Interviewer: The target is the YDG domain of the Arabidopsis histone methyltransferase SUVH5: GTVPGVEVGDEFQYRMELNLLGIHRPSQSGIDYMKDDGGELVATSIVSSGGYNDVLDNSDVLIYTGQGGNVGKKKNNEPPKDQQLVTGNLALKNSINKKNPVRVIRGIKNTTLQSSVVAKNYVYDGLYLVEEYWEETGSHGKLVFKFKLRR

The starting design is a 72-residue minibinder: QTPAETVREIYKKAYRVFADFLRGELRDAGATEPSDDQRADQREFLGRAYRLAQLVEARIEKAMLERERLEQ

Backbone model:
């Protein structure tokens, strides 16, 4: 849902500020979630690395890549793995049928902030609904989840 | 929750949020105490938290006053 005192278009420098205001609690995870009254995980917010400029291209739709499987990270030399439908990925899936709103925060690319401007790395982009999900084979040959969210 | 309670919770939380972040950095670096730079970062973050709390308070108060007027 909405967060009192927080408005669409608000910009933040740090992930910690998102947690501070209750917009998005995890320091590293892109998906935040909670349990509903029935004990099922439901998503509450996501942080998209897709860049603010892509949002300004008039799209009300966001395609979000699930977490896990070592996607996009080669730290500690771990091999890619299939993503699993657990934790945040499961929460996003469950939000399809729950139809609960999900807060979307987008990363801002630094090229617009050049050294002479105050760094602003995140923008709150409002509430979306998760419409569907599907599986794809990533470039590494392993399964990734994709989620379609609409404003 | 009142606007004042919200601001108070935000500011109190700011100490905890930064402490959790710093504990992780110290653990990853194998350090036991913050550097002078990390202490400066904490002061900067608390300053930013104060400004955010004030903005949030003003917005909540404005929204509450508008809601009261519409309920006449």
């Amino acid at each position: 849902g909405t967060v009192p005192g927080v408005e669409v278009g608000d910009e933040f420098q740090y992930r910690m500020e998102l947690n501070l205001l209750g917009i998005h609690r995890p320091s590293q995870s892109g998906i935040d979630y909670m349990k509903d009254d029935g004990g099922e995980l439901v998503a509450t917010s996501i942080v998209s690395s897709g860049g603010y400029n892509d949002v300004l291209d008039n799209s009300d739709v966001l395609i979000y890549t699930g977490q896990g499987g070592n996607v996009g990270k080669k730290k500690n030399n771990e091999p890619p793995k299939d993503q699993q439908l657990v934790t945040g990925n499961l929460a996003l899936k469950n939000s399809i049928n729950k139809k609960n709103p999900v807060r979307v925060i987008r990363g801002i690319k630094n090229t617009t902030l050049q050294s002479s401007v105050v760094a602003k790395n995140y923008v709150y982009d409002g509430l979306y609904l998760v419409e569907e999900y599907w599986e794809e084979t990533g470039s590494h040959g392993k399964l990734v989840f994709k989620f379609k969210l609409r404003r | 929750q009142t606007p004042a309670e919200t601001v108070r919770e935000i500011y109190k939380k700011a100490y905890r949020v930064f402490a959790d972040f710093l504990r992780g950095e110290l653990r990853d670096a194998g350090a036991t105490e913050p550097s002078d730079d990390q202490r400066a970062d904490q002061r900067e973050f608390l300053g930013r938290a104060y400004r955010l709390a004030q903005l949030v308070e003003a917005r909540i108060e404005k929204a509450m006053l508008e809601r009261e007027r519409l309920e006449q």

Where do they meet?

Designer: Two binder helices lie against a target helix carrying M16, E17, N19, L20 and L21. The second also reaches target loop residues P4, G5, E7, Q13 and Y14, and strand residue D10. All structures and binding effects here are computed predictions, with no experimental measurement behind them. Each mutant is compared with the template, the best design so far.

Interviewer: Binder I10, in the first helix, rests against target L20 and L21. What does I10L do?

Designer: It is predicted to be harmless, with no gain, so the template stays. Leucine reaches the same target leucines, suggesting that either hydrophobic shape fits.

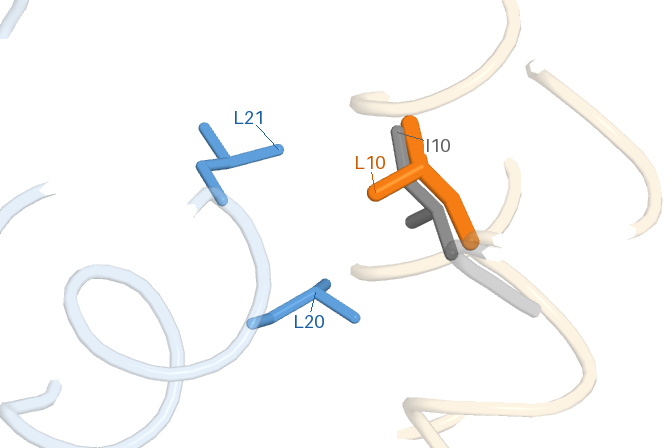
I10L beside target L20 and L21, with the old side chain gray, the new one orange and target residues blue. These views use one predicted model apiece and draw its polar contacts as dashes; only those that persist from model to model count as bonds in the text.

Interviewer: What about I10Q/F21Y/L70R? Binder I10 meets that leucine pair, F21 touches target M16, and L70 has no lasting contact.

Designer: This mutant is predicted to bind more weakly. Y21 still meets target M16 and R70 stays clear, but Q10 loses target L21. A polar amide may suit the leucines poorly, though its effect is not isolated.

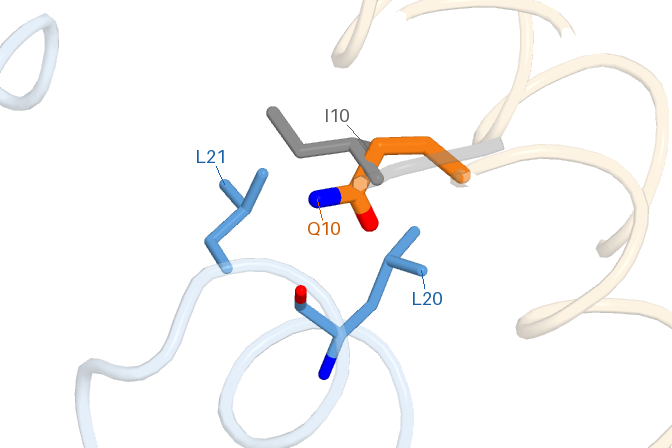
I10Q with target L20 and L21.

Interviewer: In P3A/E44D/I60R, binder P3 is off the interface, E44 grazes target Y14, and I60 lies against target P4. How does it fare?

Designer: Predicted binding is about the same. D44 hydrogen-bonds to target Y14 and R60 to the backbone of target P4, while binder I10 loses target L21. The gains and losses may cancel.

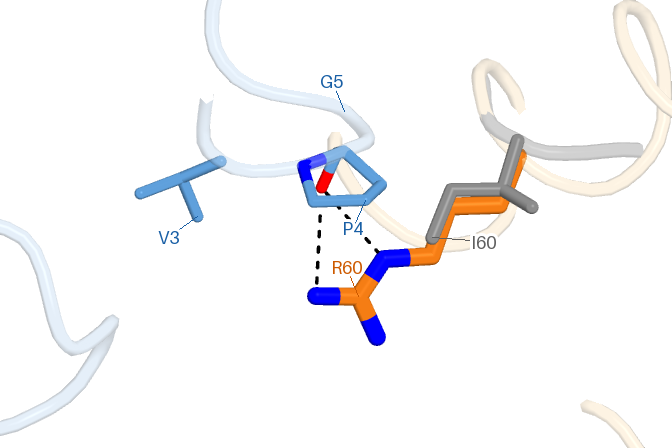
I60R from P3A/E44D/I60R, with target V3, P4 and G5.

Interviewer: And I60R alone, replacing the isoleucine against target P4?

Designer: It is expected neither to help nor to hurt. Arginine still touches the proline, here without the hydrogen bond. Its long carbon stem probably stands in for isoleucine.

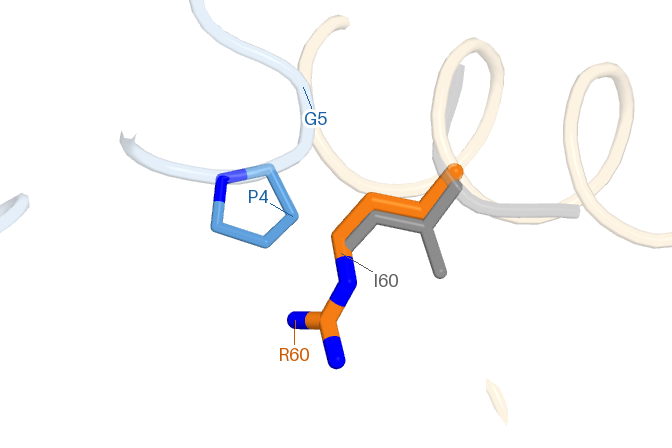
I60R with target P4 and G5.

Interviewer: Take F21S/R48K/V56K. Binder F21 touches target M16, R48 hydrogen-bonds to target Q13 and forms a salt bridge with target E17, and V56 sits against target G5 and L21.

Designer: That is predicted to diminish binding greatly. S21 hardly reaches target M16. K48 keeps the hydrogen bond but loses the salt bridge and sits near the like-charged target K120. K56 leaves target L21 and bonds to the backbone of target P4. Lost hydrophobic contact and poorer charge pairing could both contribute.

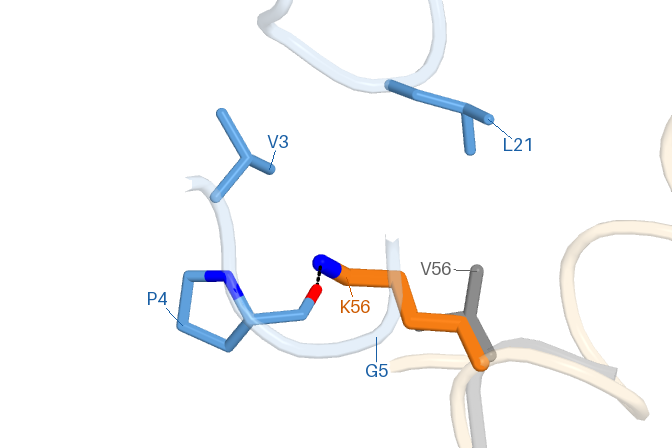
V56K with target V3, P4, G5 and L21.

Interviewer: What if only the valine against target G5 and L21 changes, as V56W?

Designer: The mutant is predicted to bind far more weakly. It has no reliable modelled placement, so its contacts cannot be described. I infer that the second helix comes too close to the target here to admit an indole ring.

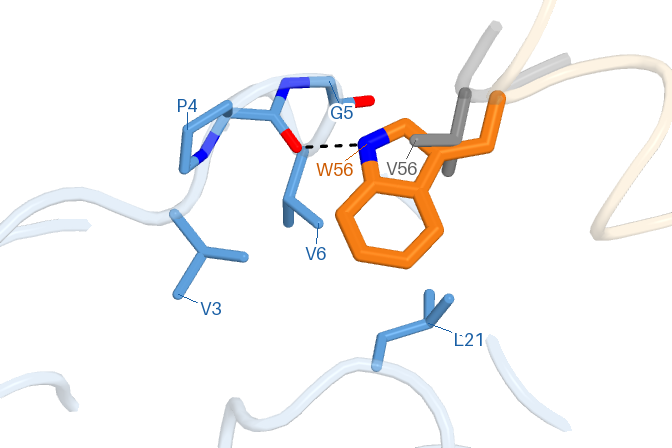
V56W with target V3, P4, G5, V6 and L21.

Interviewer: R48L replaces the arginine paired with target Q13 and E17. What happens?

Designer: It is expected to hurt. Leucine lies against target Y14 and E17 but can make neither the hydrogen bond nor the salt bridge. Binder I10 also loses target L20, and binder F18 and F21 lose target M16, so the cost may include a shift of the first helix.

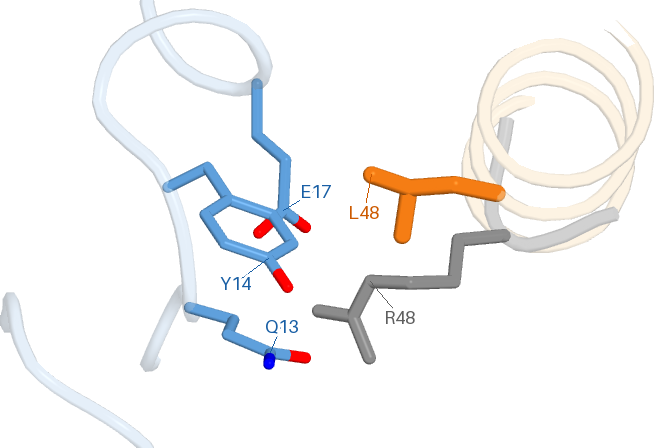
R48L with target Q13, Y14 and E17.

Interviewer: Binder V17, in the first helix, touches target M16. How about V17W?

Designer: It is predicted to be slightly harmful. Tryptophan keeps target M16, but binder F18 and F21 lose it, and binder I10 loses target L20. The large ring may prop its neighbours away from the surface.

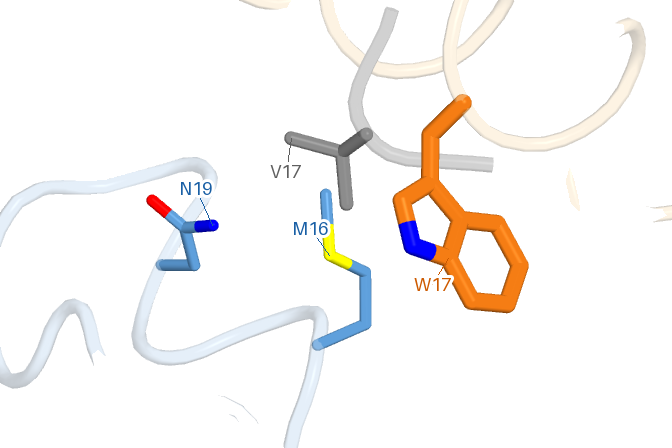
V17W with target M16 and N19.

Interviewer: Consider K13H/R48L/R59T. Binder K13 hydrogen-bonds to target N19, and R48 pairs with target Q13 and E17. Binder R59 forms salt bridges with target E7 and D10 and bonds to the backbone of target G5.

Designer: Binding is predicted to be much weaker, and no dependable complex emerges. Removing positive side chains across both helices plausibly strips away polar anchors, but I cannot apportion the loss.

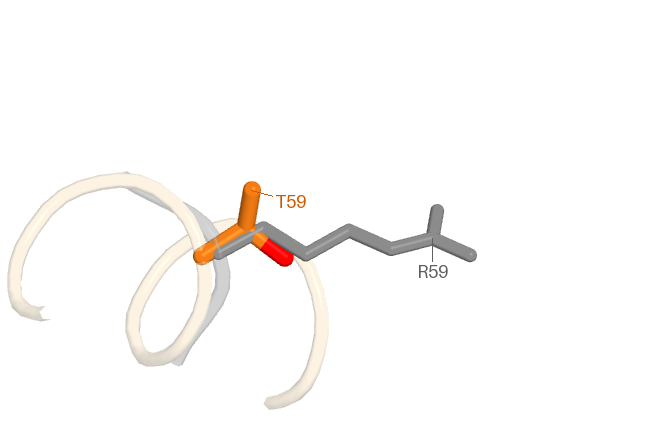
R59T, with the old binder laid onto the new pose.

Interviewer: What does E44D do alone, where the glutamate only brushes target Y14?

Designer: It is predicted to leave binding essentially unchanged. The shorter aspartate hydrogen-bonds to target Y14. Such a bond competes with water, which may be why it adds little.

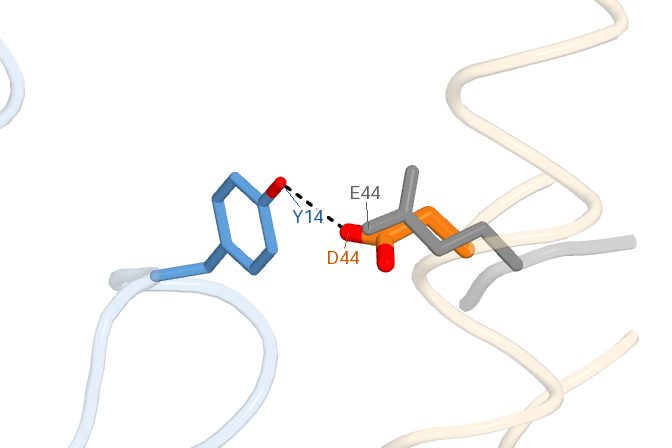
E44D with target Y14.

Interviewer: And R48I, at the arginine that engages target Q13 and E17?

Designer: It is predicted to be harmless, and the starting design remains the template. Like leucine, isoleucine meets target Y14 and E17, so the salt bridge seems dispensable. This time binder F18 and F21 keep target M16, which may explain the difference.

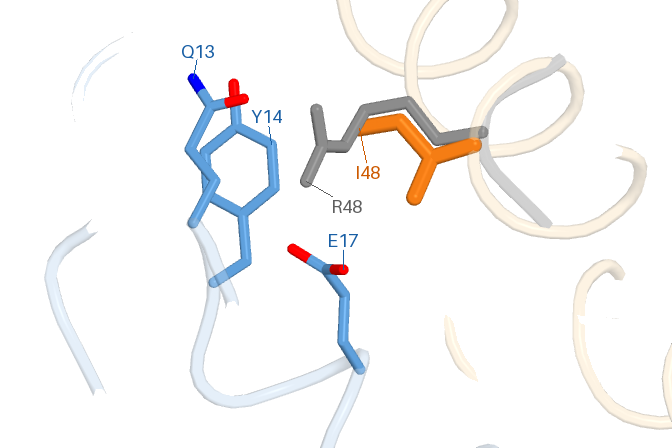
R48I with target Q13, Y14 and E17.

Interviewer: Now I10L/E44D/E57G. Binder I10 touches target L20 and L21, E44 skims target Y14, and E57 has no stable partner on the target.

Designer: This mutant is predicted to bind more tightly and becomes the template. L10 keeps both leucines, D44 bonds to target Y14, and binder K13 gains a bond to the backbone of target L20. I10L and E44D are each neutral alone, so the benefit may come from E57G or from the combination. G57 makes no lasting contact, and the contacts do not settle the question.

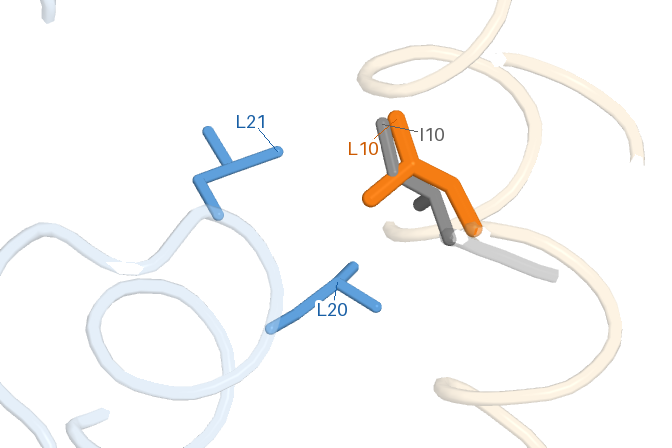
I10L from I10L/E44D/E57G, with target L20 and L21.

Interviewer: On that template, what does F21D do to the phenylalanine's contact with target M16, and to binding?

Designer: It is predicted to boost binding slightly and is carried forward. Aspartate still touches target M16, and the other contacts are unchanged, so they offer no explanation. An aromatic ring appears unnecessary here.

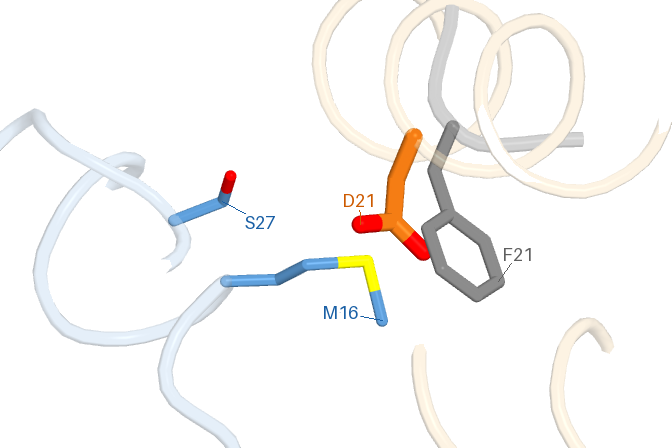
F21D with target M16 and S27.

Interviewer: Binder I60 still sits against target P4. How does I60R fare in this setting?

Designer: No real change in binding is expected, so it is left out. Arginine keeps the proline contact and bonds to its backbone, but binder R48 now lies near target K120. That repulsion might offset the new bond.

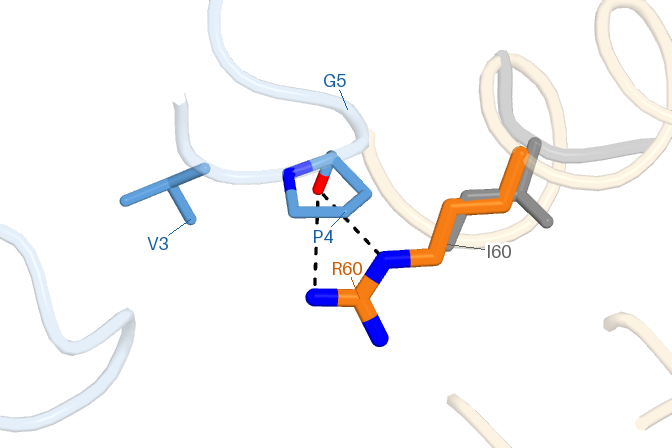
I60R with target V3, P4 and G5.

Interviewer: What about V17I/D41L/I60R? Binder V17 touches target M16, D41 in the second helix scarcely reaches target Y14, and I60 meets target P4.

Designer: Together they are expected to help slightly, and all three enter the template. I17 spans target M16, N19 and L20, L41 lies against target Y14, and R60 bonds to the backbone of target P4. Since I60R alone is neutral, added hydrophobic contact at positions 17 and 41 is a plausible reason, though neither mutation is isolated.

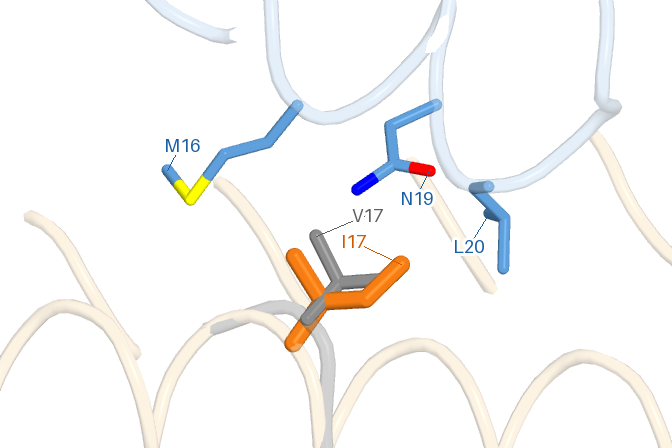
V17I with target M16, N19 and L20.

Interviewer: In K13L/D21L/R59K, binder K13 starts out bonded to the backbone of target N19 and L20. D21 now only grazes target M16, and R59 holds target G5, E7 and D10. What follows?

Designer: The mutant is predicted to bind far more weakly, with no trustworthy placement. Leucine's side chain cannot donate hydrogen bonds, and lysine keeps arginine's charge without the broad group that reaches several partners at once. Either could matter, as could D21L.

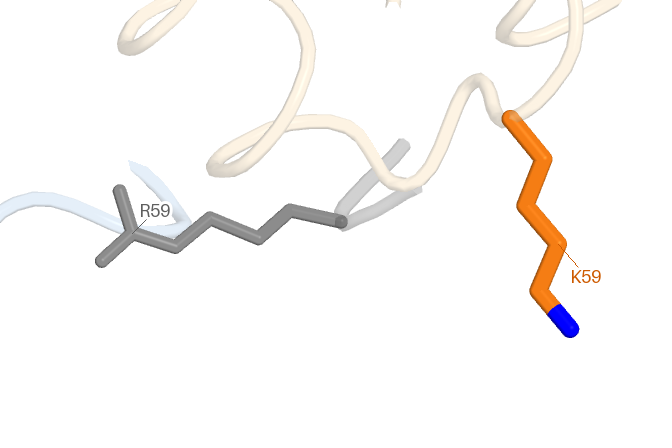
R59K, with the old binder superimposed on the new pose.

Interviewer: And L41F/Q42E/M64R? Binder L41 touches target Y14, while Q42 and M64 make no persistent contact.

Designer: These are predicted to be harmless but no better, so the template stays. F41 reaches target Y14 and M16 while binder F18 loses that methionine, perhaps an even trade. E42 and R64 remain off the interface.

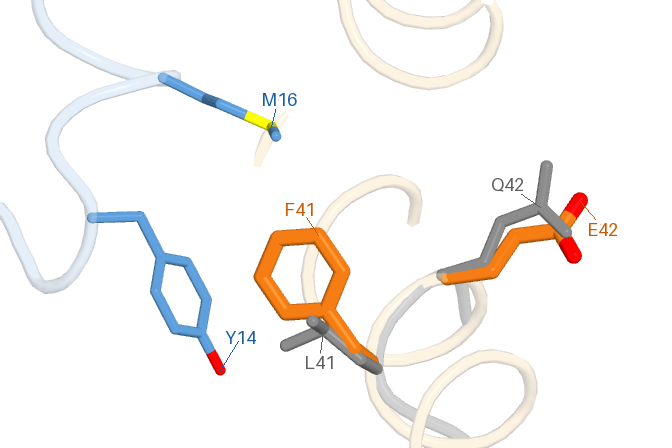
L41F and Q42E with target Y14 and M16.

Interviewer: D44I/R59N/R60F changes the second helix. Binder D44 bonds to target Y14, R59 to target G5, E7 and D10, and R60 to the backbone of target P4.

Designer: It is expected to hurt badly, and the binder's position becomes uncertain. Isoleucine and phenylalanine cannot make those side-chain hydrogen bonds, and asparagine is short and uncharged, so this helix probably loses much of its polar grip.

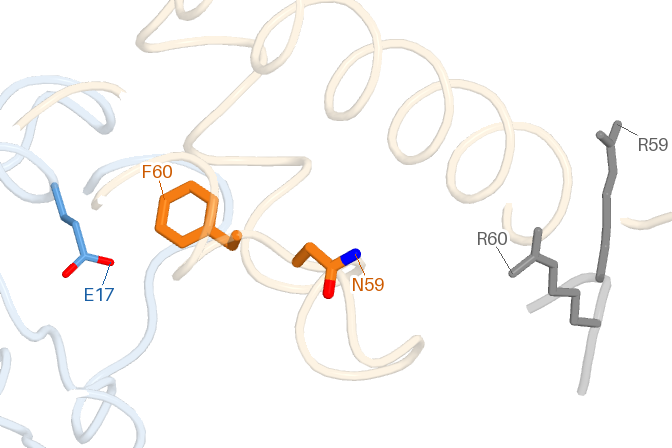
R59N and R60F with target E17, the old binder laid onto the new pose.

Interviewer: What of L10G/I17Y/R59Q? Binder L10 covers target L20 and L21, I17 meets target M16, N19 and L20, and R59 pairs with target E7 and D10.

Designer: The combination is predicted to diminish binding sharply, leaving no convincing arrangement. Glycine removes a hydrophobic side chain, tyrosine may crowd position 17, and glutamine cannot form salt bridges. Their separate effects are unknown.

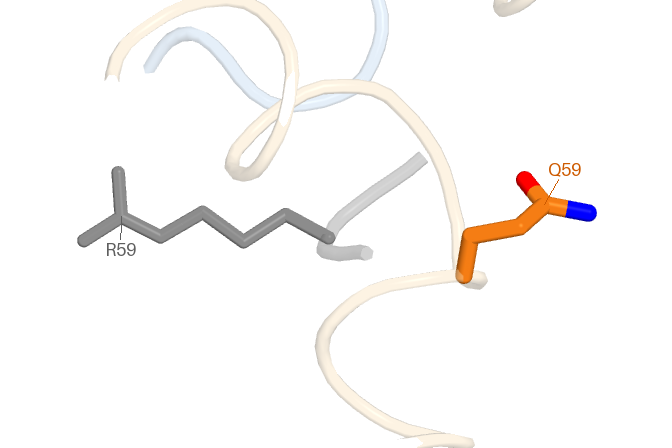
R59Q, with the old binder overlaid on the new pose.

Interviewer: Which design comes out best overall?

Designer: The one carrying I10L/V17I/F21D/D41L/E44D/E57G/I60R: QTPAETVRELYKKAYRIFADDLRGELRDAGATEPSDDQRALQRDFLGRAYRLAQLVGARREKAMLERERLEQ

It is predicted to bind far more tightly than the starting design, and its interface is modelled with confidence.

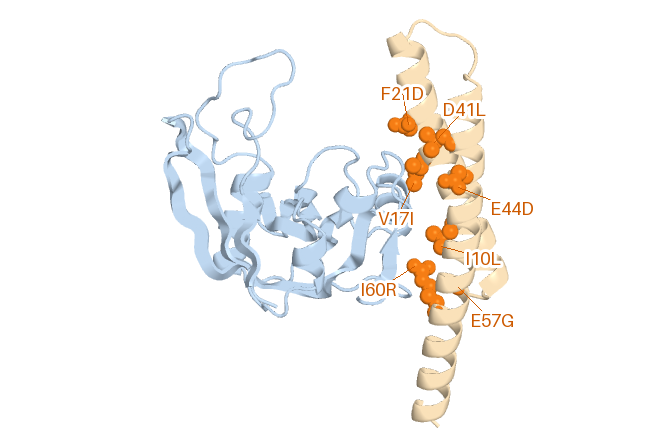
The whole final complex, with the target pale blue, the binder pale orange and side chains that differ from the start as orange spheres.

Interviewer: So what does this target want from a binder?

Designer: On the first helix, the predictions favor medium-sized hydrophobic residues at 10 and 17, which join A14 and F18 in covering target M16, L20 and L21. Binder K13 adds hydrogen bonds to the target backbone, and position 21 can be aspartate.

On the second helix, they favor leucine or phenylalanine at 41 and a hydrogen-bonding residue at 44 beside target Y14, with binder F45 and L52 against target E17. Position 48 accepts arginine or isoleucine, while leucine is predicted to hurt. A compact valine suits 56, and isoleucine or arginine suits 60. Binder R59 is worth keeping opposite target E7 and D10: every mutant replacing it or K13 is predicted to bind far more weakly, although each also carries other mutations.

The predictions argue against tryptophan at 56 and, more mildly, at 17. With less certainty, because the evidence comes from combined mutations, they also disfavor glutamine or glycine at 10 and lysine at 56.